Tuning a minibinder against a DUF6314 protein

The target is a DUF6314 domain-containing protein from Cryptosporangium. The site is a stretch of beta strands and adjoining loops, where hydrophobic and aromatic side chains lie among charged ones.

Target sequence: MNPYDLVGEWELARRVVDQATGVHGRVSGDLRVSAETEGLVFAESGVLLWEGHRLPVSRVSRLRSVDGEWWMLFEDGRPFHPWRPGVPVVHPCGADTYDGLVDVDQDGRRMRTLWDVHGPAKSQRLITRFTRRGGFRQIG

The binder is a largely helical protein of 81 residues. It meets the target mainly through helix 2, helix 3 and the loop connecting them.

Starting binder sequence: KMYNKEEKKEFVKRVLGIVDEDKKKKTGLTDEDFKNIREKSKRVLDLFLQDGEIYVPLEDLLEAARQDIERAKERRRREKQ

Structure prediction before any mutation:
């Protein structure tokens, strides 16, 4: 699937599980994927519901083609992971390791990510579902 | 927003400072209450200010820490009645 097919508005639902403390969080929000000259911008925003708190949350990521291979980058341009839907990826971050999986449905209307984060002081699992906003028409 | 290492340290100090400052006000909370609040605040900060995951505005984290203190005070008042 061409990454540019992802342009559009998406509903975001995320579960955050901190296995070290047993804390569970839930994010409800939006993802906007937009095209730029050199690739795509992924802008997430929402509200985290956690331990009786409502915390505004956001993230900006960039998807760029570098020498024929697509990479997800942090907002500041540092590499996060190669864009390889269906193939596990790894991002080391200090003493922590992020093991991830991205899945994009063939019809381009649903995406899912799984991240397992492990380090000396943390063990977390993040499960995110994106569903394309807007109607779809039944023809029949 | 991405935060560099020094910015993250400064944010952690600000959160812990709010918890420590409120402890000095002799609120009826135990040392264990404050330890638990401080550890929770630090861990939430570490969890949600990490690279690539999500960003929480610092002011909202500080307010959440203040709310945790106020809830603990209310819990202690009810336990003493």
């Amino acid at each position: 699937m061409n990454p540019y097919d992802l342009v559009g508005e998406w509903e975001l639902a995320r579960r955050v599980v901190d296995q070290a403390t047993g804390v569970h969080g839930r994010v409800s929000g939006d993802l906007r994927v937009s095209a730029e000259t050199e690739g795509l911008v992924f802008a997430e925003s929402g509200v985290l519901l956690w331990e009786g708190h409502r915390l505004p949350v956001s993230r900006v990521s960039r998807l760029r083609s570098v020498d024929g291979e697509w990479w997800m980058l942090f907002e500041d341009g540092r590499p996060f992971h190669p864009w390889r839907p269906g193939v596990p990826v790894v991002h080391p971050c200090g003493a922590d390791t992020y093991d991830g999986l991205v899945d994009v449905d063939q019809d381009g209307r649903r995406m899912r990510t799984l991240w397992d984060v492990h380090g000396p002081a943390k063990s977390q699992r993040l499960i995110t579902r994106f569903t394309r906003r807007g109607g779809f028409r039944q023809i029949g | 927003k991405m935060y560099n290492k020094e910015e993250k340290k400064e944010f952690v100090k600000r959160v812990l400072g709010i918890v420590d400052e409120d402890k000095k006000k002799k609120t009826g909370l135990t040392d264990e209450d404050f330890k638990n609040i401080r550890e929770k605040s630090k861990r939430v900060l570490d969890l949600f200010l990490q690279d690539g995951e999500i960003y929480v505005p610092l002011e909202d984290l500080l307010e959440a820490a203040r709310q945790d203190i106020e809830r603990a005070k209310e819990r202690r008042r009810r336990e003493k009645q």

All structures and effects on binding described here are predicted by computation, and none has been measured in a laboratory. Each design is made from the best design so far and compared with it.

The first design carries K1W+P57R. The binder's N-terminal K1 only grazes target E75, while P57, in the connecting loop, rests against target P56. The modelled interaction gets weaker, and the starting design stays. W1 makes no more of target E75 than lysine does, R57 finds no lasting partner, and binder D60 also loses its packing on target P56. The rigid proline may help set the path into helix 3, though the two edits cannot be judged separately.

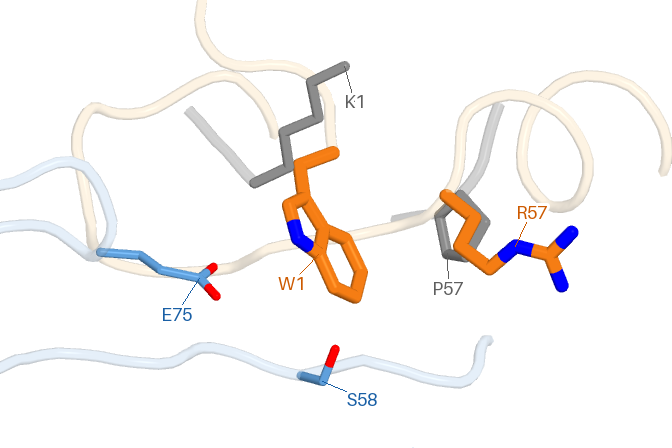
K1W+P57R near target S58 and E75, with old side chains in gray, new ones in orange and target residues in blue. Throughout, dashed lines are the polar contacts of just the one model drawn; a bond that most other predictions lack is treated as absent in the text.

D68L changes a helix 3 aspartate that hydrogen bonds to target H53. This design ranks far lower and is set aside. The model cannot place it on the target with confidence, so there are no new contacts to read. Leucine is similar in size to aspartate, but its side chain cannot hydrogen bond, which suggests that the polar link to the histidine matters.

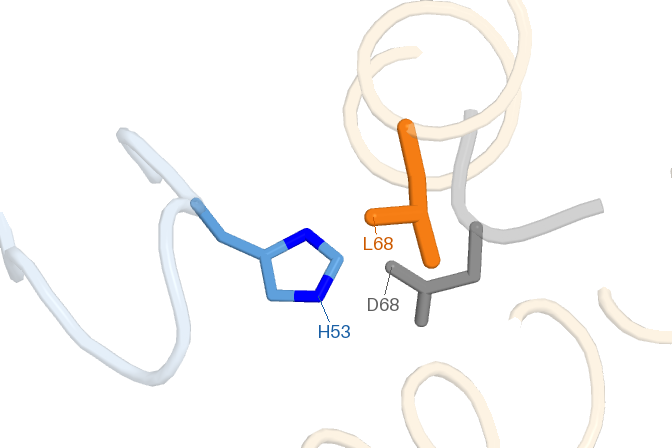
D68L beside target H53.

R43E+D60E edits both helices. Binder R43, in helix 2, lies against target T21, and D60, in helix 3, against target P56. By the model, the pair is much less likely to bind, and neither edit is kept. No reliable pose emerges. Reversing the charge at position 43 may bring repulsion from acidic target residues such as D18, but the longer side chain at position 60 could also contribute.

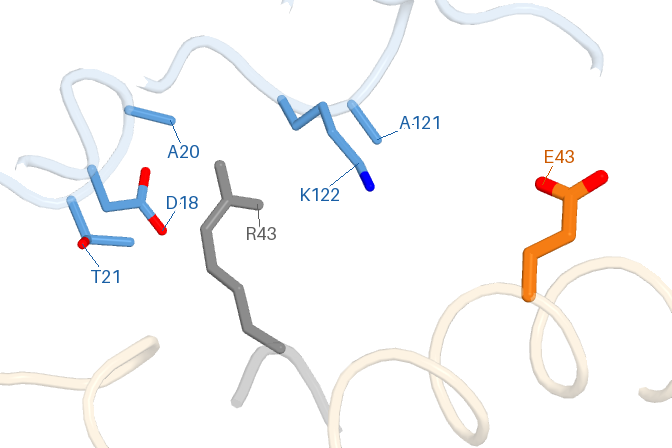
R43E with target D18, T21 and K122.

In the connecting loop, V56L enlarges a valine that touches target L55. The design ranks worse, so valine stays. Leucine still touches target L55, and binder Q50 gains a contact with target Y98, so the contacts do not explain the drop. The beta-branched valine may simply suit this extended piece of backbone better.

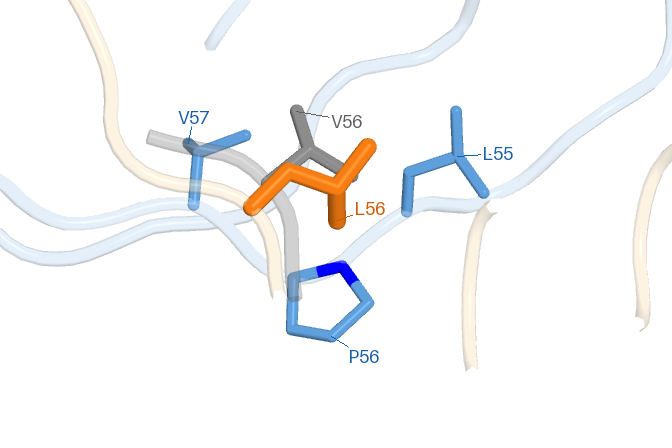
V56L with target L55, P56 and V57.

Binder K40, in helix 2, lies along target W50 and E51, and K40H replaces it with histidine. The modelled interface deteriorates sharply, and the edit is dropped. The binder's placement becomes uncertain. Histidine is shorter and mostly neutral, so it probably lacks both the reach of lysine and its attraction to the acidic target E51.

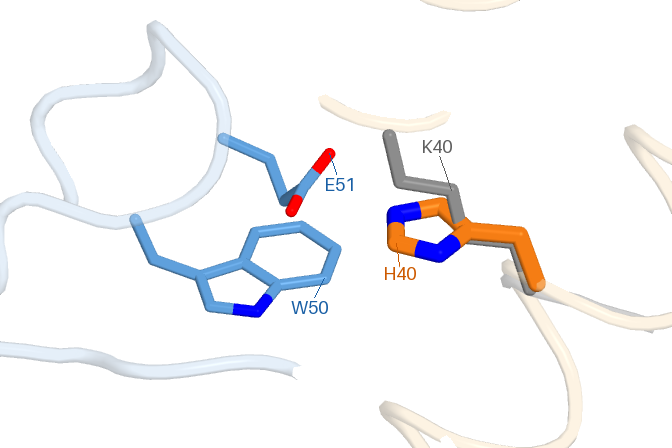
K40H with target W50 and E51.

Next comes M2E+E53G. Binder M2 sits against target F74 and D76. In the connecting loop, E53 makes a salt bridge and a backbone hydrogen bond with target R59 and leans on target Y98. The ranking hardly moves, and the starting design remains the best so far. E2 forms a salt bridge with target R78 and a backbone hydrogen bond to target E75, while G53 only brushes target R59 and binder K40 leaves target W50. Both edits could be neutral, or their effects could cancel.

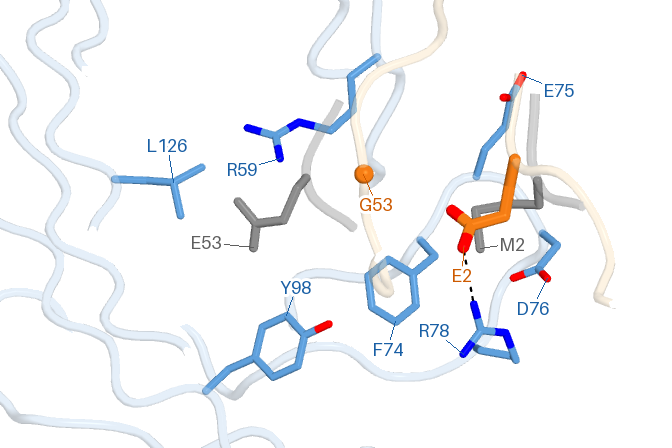
M2E+E53G with target R59, F74, E75, R78 and Y98.

E53G is then made alone, removing the same glutamate from target R59 and Y98 while leaving binder M2 in place. The modelled interaction gets stronger, and E53G is carried forward. Again G53 scarcely reaches target R59, and binder K40 comes off target W50. These losses do not explain a gain, but glycine may relieve crowding or strain in the loop. Comparison with the previous design also implies that M2E cancels the benefit, despite its salt bridge.

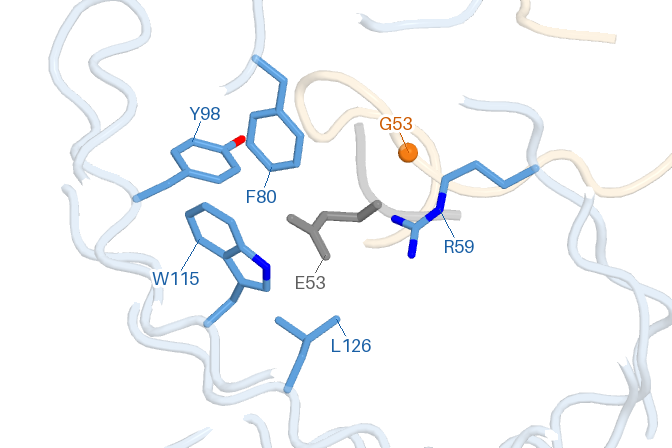
E53G with target R59, F80, Y98 and W115.

F48I+I54E alters two hydrophobic binder residues. F48, in helix 2, has no consistent target contact in the best design so far, and I54, in the connecting loop, presses on target V57. The design ranks far worse and is discarded. It has no trustworthy pose to inspect. A charge against the hydrophobic target V57 is a plausible cause, although this pair alone cannot show which edit is responsible.

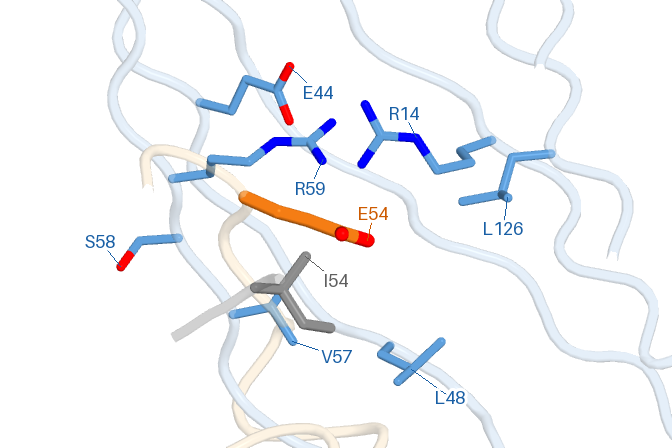
I54E with target R14, E44, V57 and R59.

V44L lengthens a helix 2 valine that rests on target W50. The modelled interface improves, and V44L joins E53G in the best design so far. Leucine keeps the contact with target W50 and also reaches target L55, while binder Y55 gains packing against target S58. The extra carbon probably lets one side chain span both hydrophobic target residues.

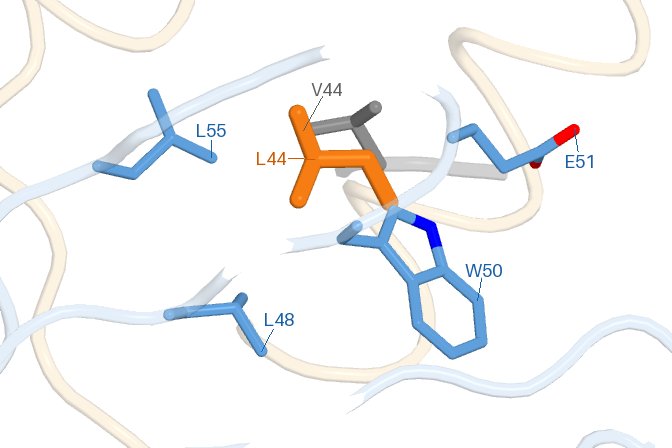
V44L with target L48, W50 and L55.

F48I+I54Y returns to binder F48, still without a regular partner, and I54, still against target V57. This design ranks higher, and both edits are carried forward. Y54 keeps target V57, extends to target V27 and R14, and hydrogen bonds to that arginine. I48 only skims target L48 and V57. Binder G53 gains a backbone hydrogen bond to target R59, while Y55 loses its packing on target S58. The contacts point to the tyrosine, whose ring and hydroxyl suit a partly polar patch, but neither edit is tested alone. Since F48I is tolerated here, I54E looks the likelier cause of the earlier pair's fall.

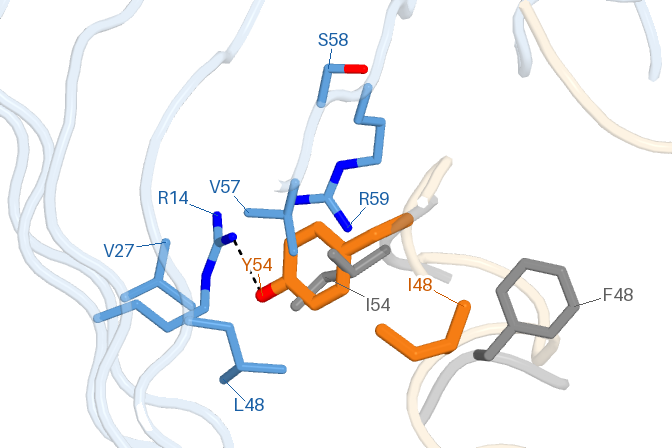
F48I+I54Y with target R14, V27, L48 and V57.

G52S adds a small side chain to a binder loop glycine whose backbone hydrogen bonds to target R59. The modelled interaction is about as strong as before, and glycine is retained. S52 keeps that bond, adds a backbone bond to target R14 and touches target Y98. Binder Y54 and V56 also gain packing. The added contacts may be offset by the loss of glycine's backbone freedom.

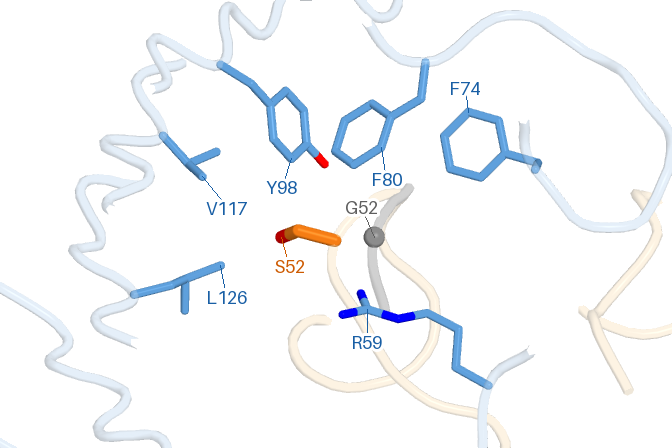
G52S with target R59, F74 and Y98.

Y54K replaces the loop tyrosine that covers target R14, V27 and V57 and hydrogen bonds to R14. The model finds this design far less likely to bind, so tyrosine stays. No dependable pose is found. Lysine would bring a positive charge near the target's R14 and R59 while giving up the ring. Together with I54E, this suggests that the position needs hydrophobic bulk and takes poorly to either charge.

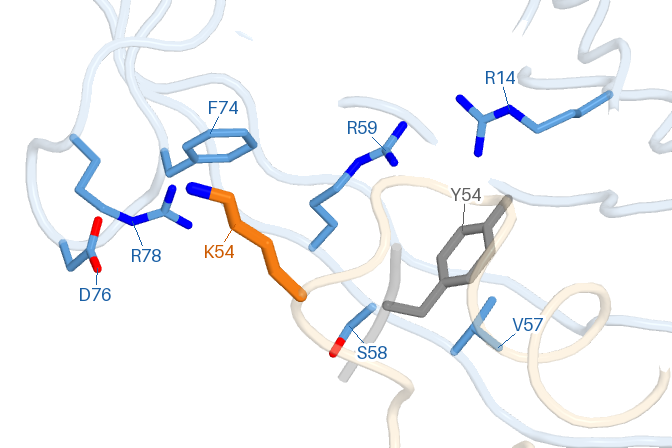
Y54K with target R14, V57 and R59.

In helix 2, L44R swaps the leucine spanning target W50 and L55 for arginine. The design ranks about level, and leucine is kept. R44 lies against the same two residues, probably using the hydrocarbon part of its long side chain. Binder I48 and D68 gain some packing, while Y54 and D60 lose some. Across valine, leucine and arginine, reach seems to matter more here than a wholly nonpolar side chain.

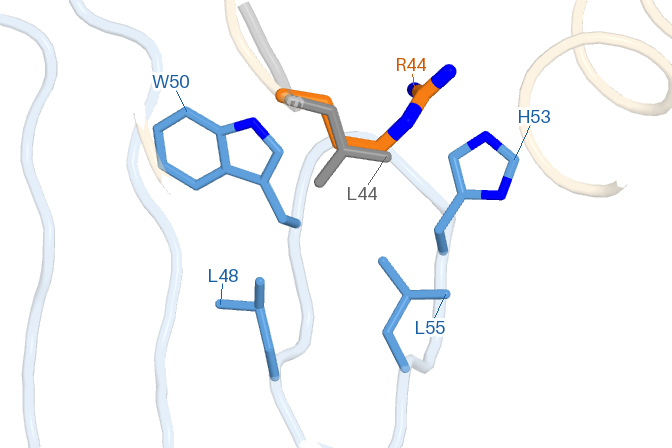
L44R with target W50, H53 and L55.

Binder Q50, early in the connecting loop, hydrogen bonds to target K122 and Q124. With Q50R, the modelled interface is neither better nor worse, and the edit is not taken up. R50 bonds only to target Q124, binder D46 forms a salt bridge with target K122, and binder Y54 loses its packing on target R14. The exchange of contacts appears to be roughly even.

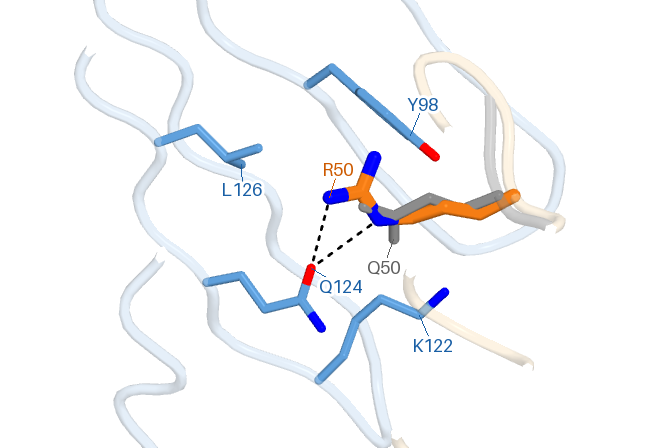
Q50R with target Y98, K122 and Q124.

D68T revisits the helix 3 aspartate that hydrogen bonds to target H53. The ranking is essentially unchanged, so aspartate remains. Threonine also hydrogen bonds to the histidine. Elsewhere, binder R43 and R71 settle against target T21 and G52 respectively, and K40 loses its packing on target E51. Set beside D68L, this suggests that the bond matters more than the negative charge.

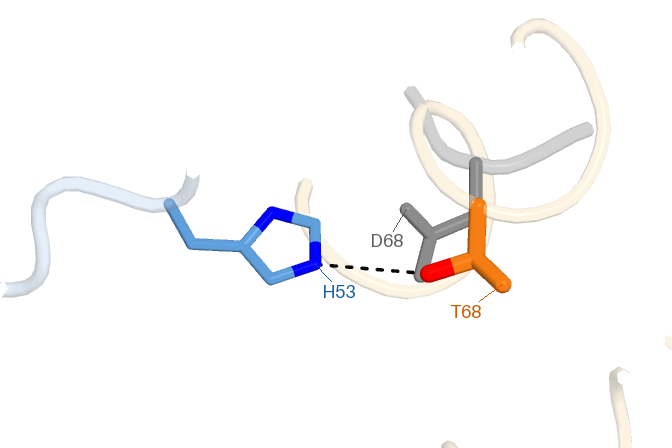
D68T beside target H53.

Near the binder's N-terminus, M2R replaces a methionine that lies across target F74, E75 and D76 and makes a backbone hydrogen bond to E75. By the model, binding is about equally likely, and methionine stays. R2 has no persistent contact, and binder G53 loses its bond to target R59. Binder Y54, however, gains a hydrogen bond to target E44 and packing on target E44 and S58, which may compensate.

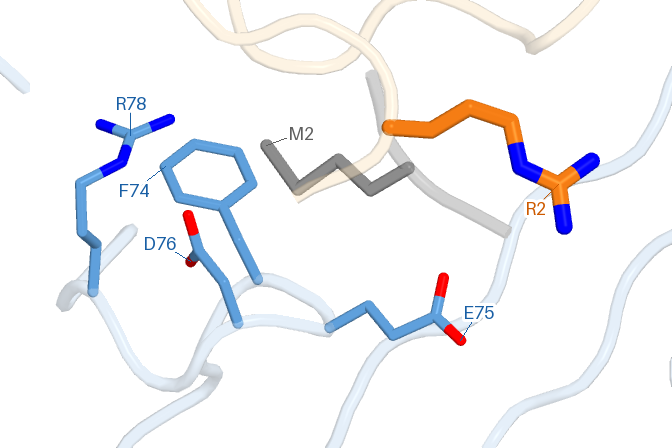
M2R with target F74, E75, D76 and R78.

D68P puts proline in helix 3 in place of the aspartate bonded to target H53. The modelled interaction gets much weaker, and the edit is rejected. P68 touches the histidine without bonding to it, and binder Q67 loses its own bond to that residue. Binder L44 picks up a contact with the histidine, but Y54 and D60 lose packing on target R14 and P56 respectively. Proline lacks a backbone amide hydrogen, so it probably distorts the helix as well as removing a polar partner.

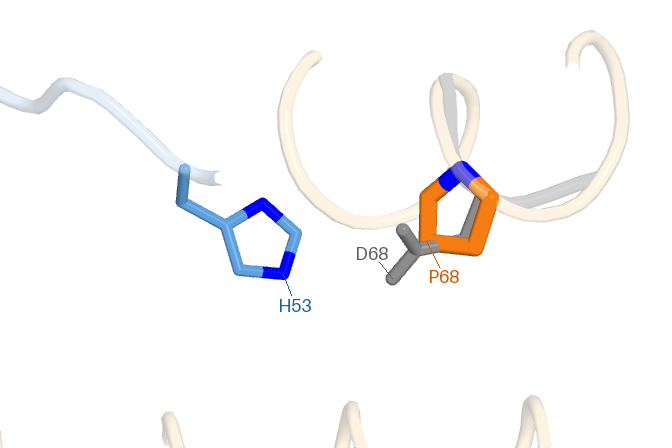
D68P beside target H53.

D68A trims the same partner of target H53 to a methyl group. The design ranks lower, and aspartate is kept again. A68 hardly reaches the histidine. As with proline, binder L44 gains a contact there, Q67 loses its hydrogen bond, and D60 leaves target P56. Alanine suits a helix, so this drop more directly suggests the value of hydrogen bonding. The larger drops with leucine and proline may reflect added problems of shape.

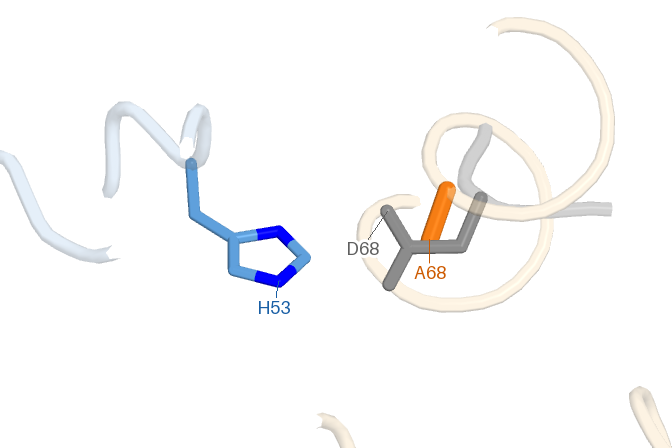
D68A beside target H53.

Q67H edits the neighboring helix 3 glutamine, which also hydrogen bonds to target H53. The modelled interface holds about steady, and the edit is not adopted. H67 rests against the target histidine instead of bonding to it, and binder R71 loses its hydrogen bond to the backbone of target G52. Contact between the rings may make up for the missing bonds.

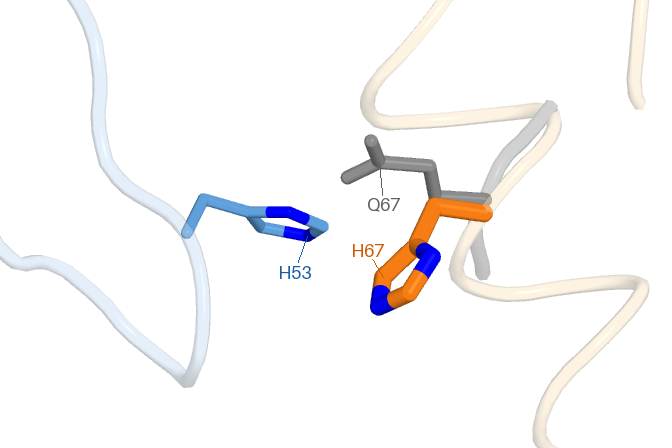
Q67H beside target H53.

The best design overall carries V44L+F48I+E53G+I54Y. It ranks far higher than the starting design, and its interface is predicted with confidence.

Final binder sequence: KMYNKEEKKEFVKRVLGIVDEDKKKKTGLTDEDFKNIREKSKRLLDLILQDGGYYVPLEDLLEAARQDIERAKERRRREKQ

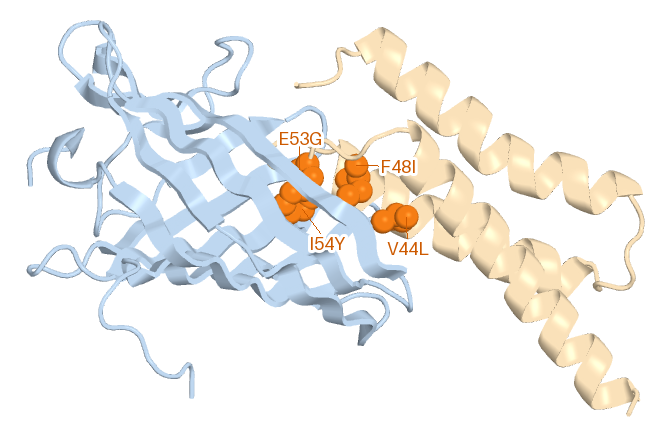
The whole final complex, with the target in pale blue, the binder in pale orange and the side chains that differ from the start as orange spheres.

The predictions favor a binder whose connecting loop lies closely along the target's strands. Binder G52 and G53 make backbone hydrogen bonds to target R59, and Y55 pairs its backbone with that of target S58. Binder D51, never edited, forms a salt bridge with target R78 and a hydrogen bond to target H91. Glycine is preferred to glutamate at binder position 53, even at the cost of a salt bridge, and valine to leucine at 56. At 54, the favored side chain is tyrosine, introduced together with I48, which covers target V27 and V57 and bonds to target R14.

On helix 2, the model favors lysine over histidine at position 40, beside target E51, and a side chain at 44 long enough to span target W50 and L55, whether leucine or arginine. On helix 3, it favors a small hydrogen-bonding residue at 68, aspartate or threonine, facing target H53. Binder positions 2, 50, 52 and 67 each accept a substitution without a predicted gain.

The edits to avoid, by these predictions, are a charged residue at binder position 54 and a nonpolar one at 68, especially leucine or proline. Binder R43, P57 and D60 also call for caution, although the evidence for them comes only from paired edits.